A leucine on a loop of the target, a NUDIX domain-containing protein from Acidimicrobiia, stood out in the binding site: hydrophobic side chains from several parts of a 67-residue minibinder gathered around it. All structures and binding effects described here were predicted by computation, not measured.

Target sequence: MTPPLRIRRAARALLLDSDDRVLLVRFEFPTATVWATPGGGQEPGEDDEATLRRELREELGLADVDIGPLVWMRRHVVPFLDGSWDGQRDHIYLVRTAPFEPAPMLSWEELRAERLHELRWWTVDELCSVPVTTHFAPRTLPSLLADLIRDGVPETPIETGI

Starting binder: SEYEYDLSEEQEEAARELYDEMLEKGEISEDKISFDKFAYIISNFLEAFDLEDPKESIESINAFKKR

Predicted starting complex, target first:
Amino acid sequence: MTPPLRIRRAARALLLDSDDRVLLVRFEFPTATVWATPGGGQEPGEDDEATLRRELREELGLADVDIGPLVWMRRHVVPFLDGSWDGQRDHIYLVRTAPFEPAPMLSWEELRAERLHELRWWTVDELCSVPVTTHFAPRTLPSLLADLIRDGVPETPIETGI
Amino acid sequence: SEYEYDLSEEQEEAARELYDEMLEKGEISEDKISFDKFAYIISNFLEAFDLEDPKESIESINAFKKR
């Protein structure tokens, strides 16, 4: 009998300001740049809300936000290199905020150890104008965000793909 | 095998070299990560981010999974 897959739970924010700009986190590869939603993996004893509040404080210095509805879900069944997990399930919540300047609680040395290189506010037009070497996670984030801005919060969360 | 992957012959050779190097350096362990499992991870990463070369930064793979 094959043991069940061990899927790590993660919570992330689709973090929008009053002008519908989204805050993303940059990761760098030698031949590619990837921008992703802020957030991270659940720790023992946490639910999604606790996870997300901890991660937003650590990565952005952002506290006391209203966590909105779950809008997107991302499931990626690819094992972790340390053998700890067989995949990850991301729950991505809409978080609307007043404008702010990100001020991570972690130092930039600590952030780079977690592979975070940059934080940036993006408009939808900017997301749609990137060169071919710039990617997003979820991969279709520009169109997903454009749809959400045009149509509002979906009645059921969208399965994004990778 | 429970880990099926889609790599070219050149990509698989590069993945094998990287795997052996990481084992020698103690960065992964064979009892937790077989080569088939490693190659599956690499192939999914390459496809997900439209990359060609398995030897490019392996440290970034874990950043996306842990976040």

That leucine, L81, and its target neighbours V78 and P79 lay against the binder's second helix, whose far end reached target H135 and R139. The third helix covered target F27 and F29, and the binder's tail approached target R8 and R12. Each mutant was made from, and compared with, the running best, initially the starting binder.

## Mutant 1: S60V and K65Q

Together, S60V and K65Q were predicted to improve binding greatly. Valine kept serine's contact with target F29, offering the ring a nonpolar surface. Glutamine lay against target F80, as lysine had, and added hydrogen bonds to the backbone of target P79 and L81. Either change could have contributed, and both were carried forward.

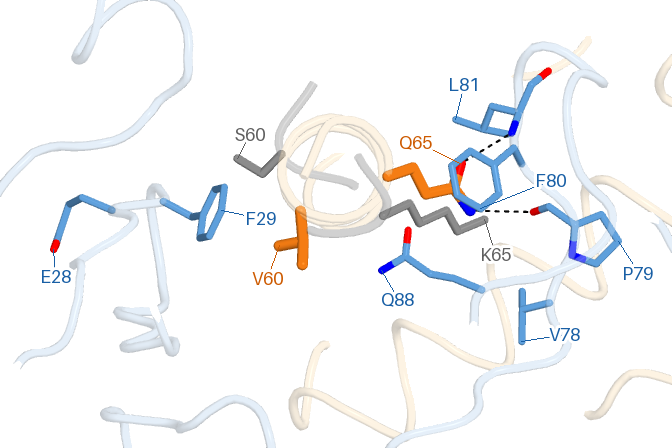
K65Q and S60V near target F29 and P79 to L81, with old side chains gray, new ones orange and target residues blue. These views use one predicted model apiece and draw its polar contacts as dashes; the text follows the consensus of the predictions, so the two can differ.

## Mutant 2: F49Y and R67P

The mutant carrying F49Y and R67P came out behind in the prediction and was dropped. Tyrosine gave up phenylalanine's contact with target V34 and hydrogen-bonded to the backbone of target F136 and R139. Binder R67 had formed a salt bridge with target E59 and hydrogen bonds with target R8, R12, T37, G39 and G41, whereas proline only grazed R8. Losing that network was a plausible cost, though inseparable from the tyrosine's effect.

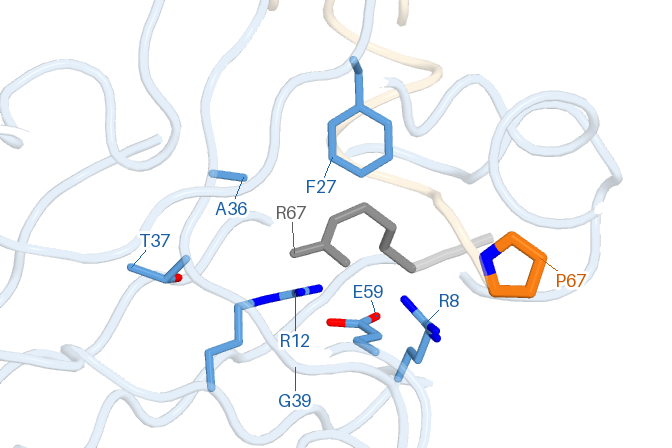
R67P among target R8, R12, F27, T37, G39 and E59.

## Mutant 3: Q65Y and R67T

With Q65Y and R67T, the modelled interface deteriorated sharply, and neither was kept. Tyrosine still touched target F80 but lacked glutamine's hydrogen bonds to the loop backbone. Threonine retained contact with target R12 and F27 but lost the salt bridge to target E59. At both positions, some packing survived while polar contacts were lost.

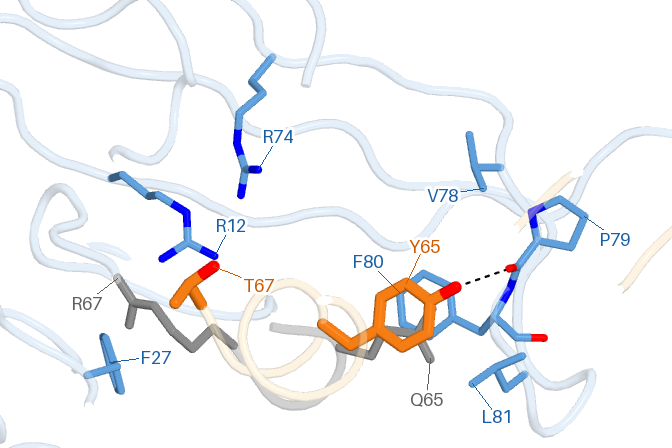
R67T and Q65Y with target R12, F27 and P79 to L81.

## Mutant 4: E59I

E59I left predicted binding about the same and was not adopted. The binder's glutamate had touched target F29 and P30 and paired with target R115; isoleucine kept only the F29 contact. The salt bridge apparently added little, as can happen when charge pairing barely repays the cost of shedding water.

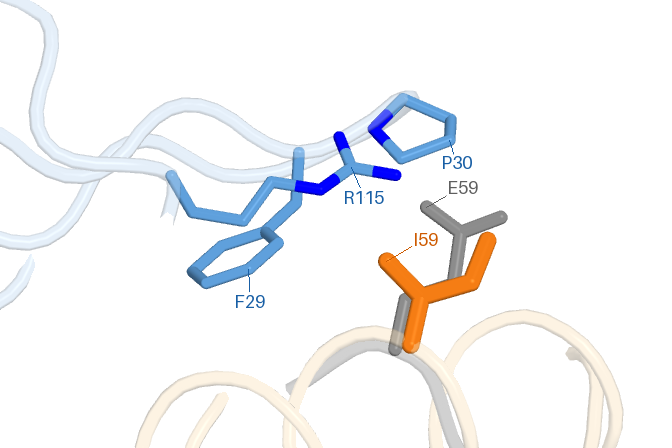
Binder E59I beside target F29, P30 and R115.

## Mutant 5: E56D and V60F

E56D and V60F were jointly predicted to impair binding and were set aside. Aspartate, one methylene shorter than glutamate, lost the hydrogen bond to target T31. Phenylalanine met target A32, V34 and H135 in place of F29, while binder F49 lost its own contact with V34. Short reach at one position, or competition between rings at the other, could explain the result.

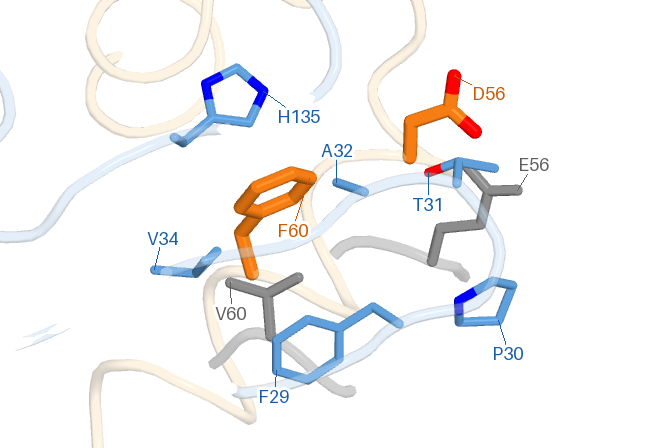
V60F and E56D near target F29, T31, A32, V34 and H135.

## Mutant 6: A48Q

A48Q came out ahead in the prediction and entered the running best. Like alanine, glutamine rested against target I162, and its longer side chain may have covered that residue better. The contacts did not clearly explain the gain, however, since several polar interactions disappeared, including the salt bridge from binder D50 to target R139.

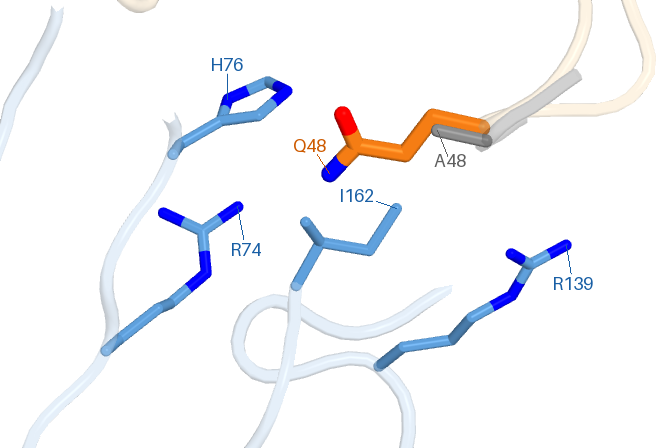
A48Q with target R74, H76, R139 and I162.

## Mutant 7: F45V and F64A

Combining F45V with F64A was predicted to impair binding severely, so the running best stood. Binder F45 had leaned on target H76, and binder F64 on target F27, F29 and V34. Neither smaller replacement held a steady contact with the target. Removing both rings probably left the interface underfilled, although their shares of the loss were unknown.

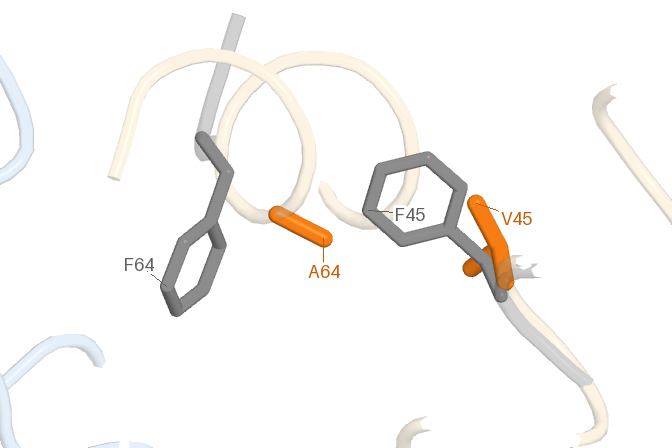
F64A and F45V, with the old binder laid onto the new pose and no target residue close enough to draw.

## Mutant 8: I28L and E59V

The pair I28L and E59V came out roughly level in the prediction and was not retained. Leucine settled against target L81, which isoleucine had only brushed. Valine stayed on target F29 but lost P30 and the salt bridge to R115. The effects may each have been small, or may have cancelled.

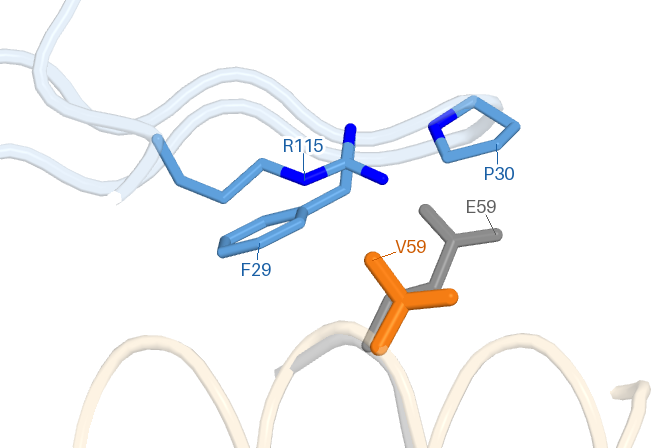
Binder E59V near target F29, P30 and R115.

## Mutant 9: E59Y

After E59Y, predicted binding was essentially unchanged, and glutamate stayed. Tyrosine touched target F29 without preserving the contacts with target P30 and R115, while binder R67 regained hydrogen bonds to target R12 and T37. Binder position 59 seemed to accept a ring as readily as a branched side chain.

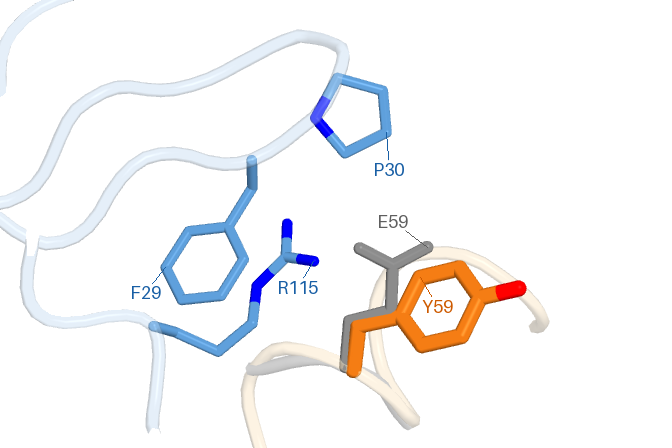
Binder E59Y alongside target F29, P30 and R115.

## Mutant 10: I58V and F64Y

With I58V and F64Y, the modelled interface deteriorated, and both were discarded. Binder residue 58 only skimmed target L81 in either form. At position 64, tyrosine exchanged packing against target F27, F29 and V34 for a hydrogen bond to target R74. Its hydroxyl may have drawn the ring off the hydrophobic patch, though I58V could not be excluded as a cause.

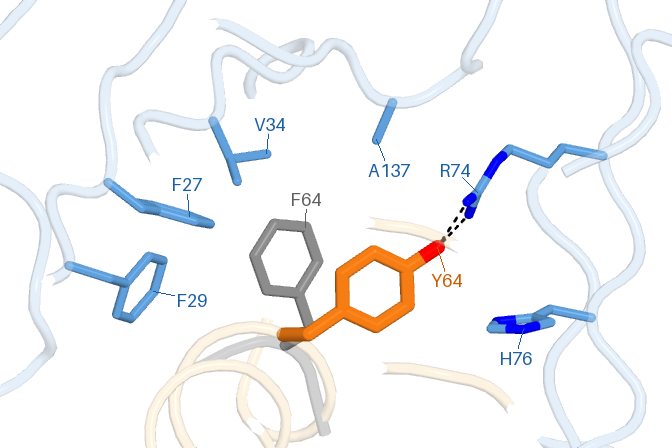
F64Y among target F27, F29, V34 and R74.

## Mutant 11: S43D and F64M

S43D with F64M was predicted to improve binding, and this mutant became the running best. Neither serine nor aspartate at binder position 43 made a lasting target contact. Methionine kept only F27 of the phenylalanine's target partners, and binder R67 recovered its hydrogen bond to the backbone of target T37. A flexible nonpolar chain may have fitted more easily, but the contacts did not establish the source of the gain.

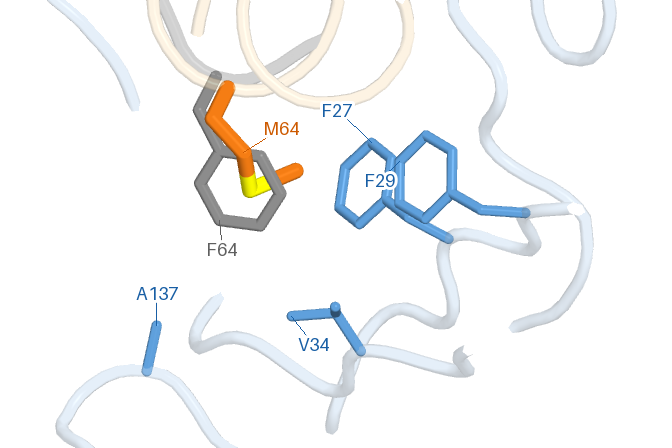
F64M with target F27, F29, V34 and A137.

## Mutant 12: I33Y and E59D

I33Y and E59D together came out behind in the prediction and went no further. Tyrosine preserved isoleucine's contact with target L81 and added hydrogen bonds to the backbone of target F80, L81 and G83. Aspartate still paired with target R115 but left P30, and binder E56 lost contacts along target F29 to T31. Those losses may have outweighed the new bonds.

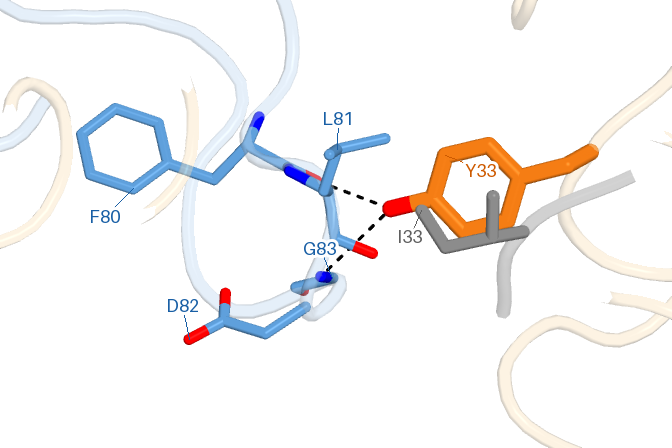
I33Y beside target F80, L81, D82 and G83.

## Mutant 13: F49V

F49V alone was predicted to impair binding greatly, so phenylalanine remained. Valine maintained both the packing and the backbone hydrogen bond with target H135, but no longer reached target V34. Binder E56 also slipped off target F29. This single mutation suggested that position 49 needed a side chain large enough to span V34 and H135.

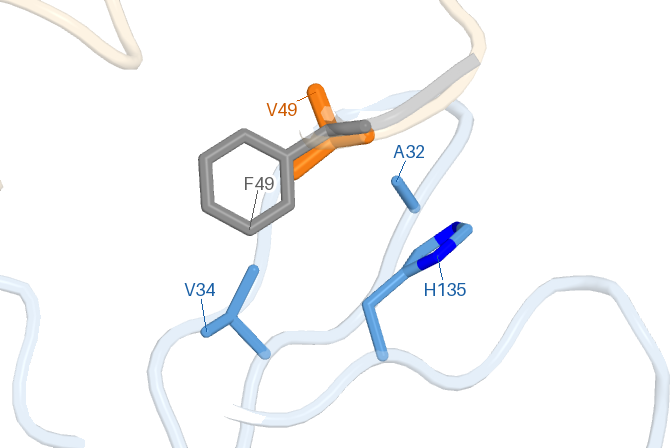
F49V near target A32, V34 and H135.

## Mutant 14: K32L and E59L

K32L and E59L made no appreciable difference to predicted binding and were not carried forward. Binder L32 lay against target G83, which lysine had scarcely reached. Binder L59 stayed on target P30 and replaced the salt bridge to R115 with simple packing, again suggesting that this charge pair was dispensable.

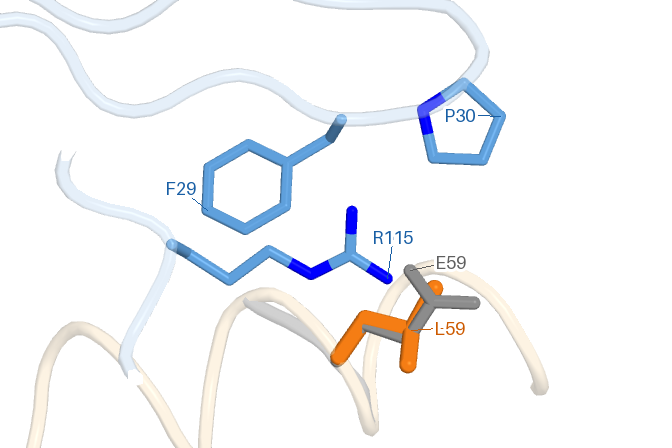
Binder E59L with target F29, P30 and R115.

## Mutant 15: N62I and Q65W

The mutant bearing N62I and Q65W fell far behind in the prediction and was rejected. Isoleucine lost only a glancing contact with target L81. Tryptophan, like the earlier tyrosine at position 65, touched target F80 but forfeited the hydrogen bonds to the P79 and L81 backbone. The repeated pattern pointed to glutamine's amide, although neither aromatic replacement was tested alone.

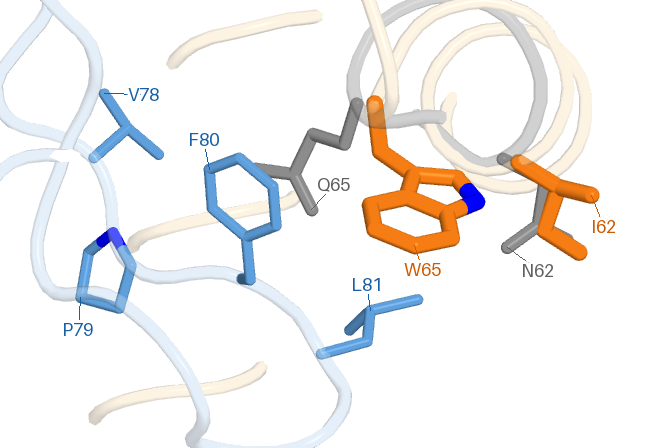
Q65W and N62I beside target V78 to L81.

## Mutant 16: E52D

With E52D, the modelled interface neither improved nor deteriorated noticeably, and the running best was unchanged. This binder loop residue had no persistent target contact before or after, so shortening it while keeping its charge presumably disturbed little.

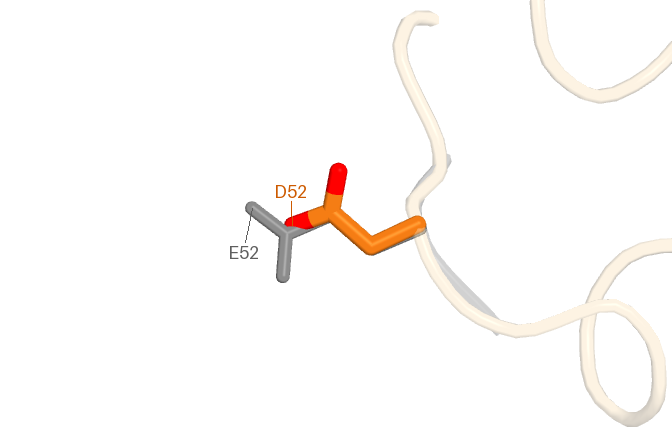
E52D, with no target residue near enough to be shown.

## Mutant 17: I41V and V60F

Introducing I41V and V60F was predicted to impair binding, and neither was adopted. Binder V41 met target V78, P79 and L81 just as isoleucine had, though with less bulk. Phenylalanine added target A32 and V34 to the existing F29 contact, but binder K37, E56 and E59 each lost packing. Both mutants containing V60F had fared worse, hinting at crowding without proving it.

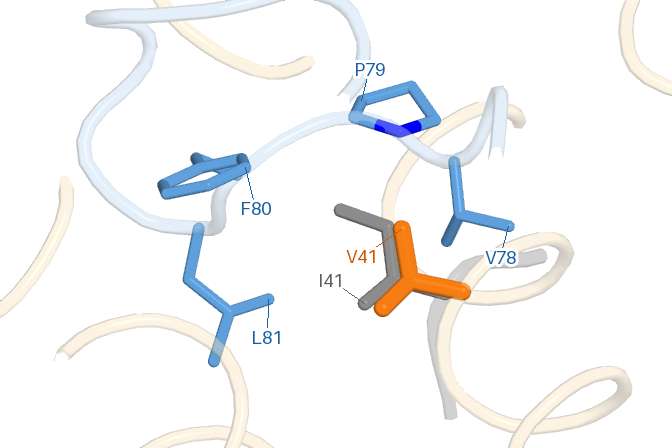
I41V with target V78, P79, F80 and L81.

## Mutant 18: L51Y

L51Y came out far behind in the prediction, and leucine was retained. Tyrosine pressed against target T31 and A32, which leucine had touched only lightly. Meanwhile, target H135 lost its hydrogen bond to the backbone of binder F49 and its packing with binder D50. The larger ring probably made room for itself by displacing the neighbouring binder segment.

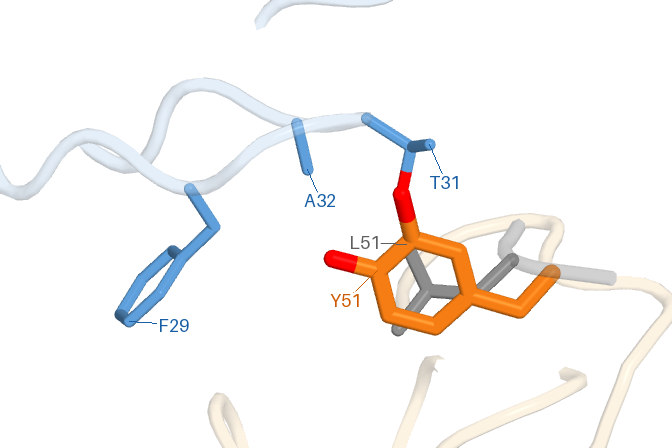
L51Y near target F29, T31 and A32.

## Mutant 19: F38A and E56F

Under F38A and E56F, the modelled interface deteriorated greatly, and the pair was dropped. Alanine hardly reached target L81, where the ring had packed, and binder Y3, I33 and I41 also lost contacts with that loop. Binder F56 kept none of glutamate's packing along target F29 to T31 and could not replace its hydrogen bonds to T31. Damage to either patch could have driven the loss.

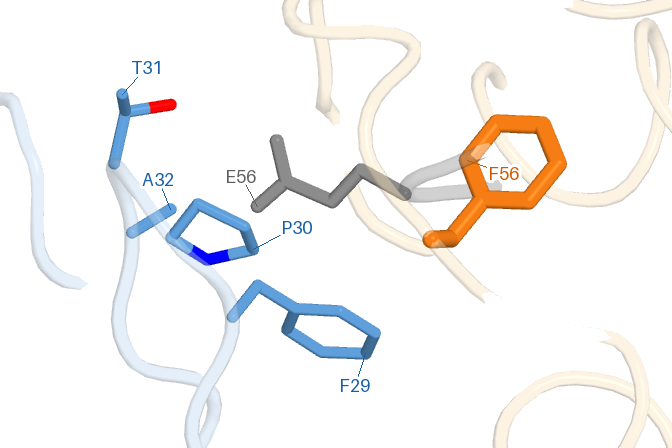
E56F alongside target F29, P30, T31 and A32.

## The resulting binder

The best design overall was mutant 11, which carried S43D, A48Q, S60V, F64M and K65Q and came out far ahead of the starting binder in the prediction. Its interface was modelled with confidence.

Final binder: SEYEYDLSEEQEEAARELYDEMLEKGEISEDKISFDKFAYIIDNFLEQFDLEDPKESIEVINAMQKR

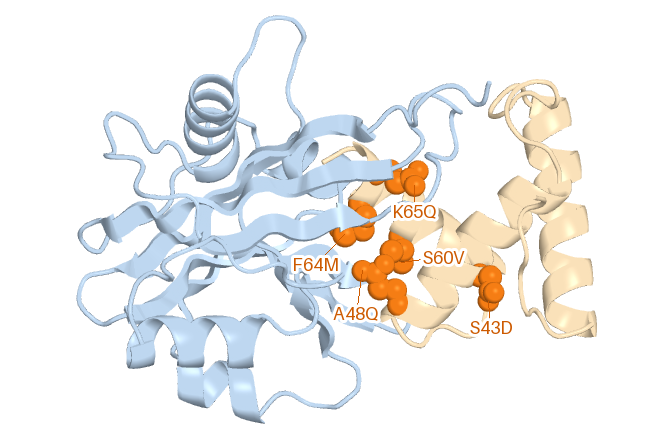
The whole final complex, with the target pale blue, the binder pale orange and side chains that differ from the start as orange spheres.

At the target's V78 to L81 loop, the predictions favored hydrophobic cover from binder I33, F38 and I41, together with a glutamine at position 65 to hydrogen-bond to the backbone. Across target F27, F29 and V34, they favored nonpolar side chains of suitable size: valine at binder position 60, methionine at 64 and phenylalanine at 49, which also reached target H135. Single mutations supported F49 and also Q48, beside target I162; the other preferences were inferred from paired mutations. The favored designs also kept binder F45 against target H76, E56 within hydrogen-bonding reach of target T31, and R67 near target R12 and T37.

Binder position 59 tolerated several uncharged replacements, and position 52 a shorter acid. The predictions argued against shrinking F49 or putting tyrosine at 51 and, less directly, against small residues at 38, 45 and 64, aromatic rings at 56, 60 and 65, tyrosine at 64, and replacing R67. Overall, they favored side chains that fitted their own patch of the target without dislodging the packing of their neighbours.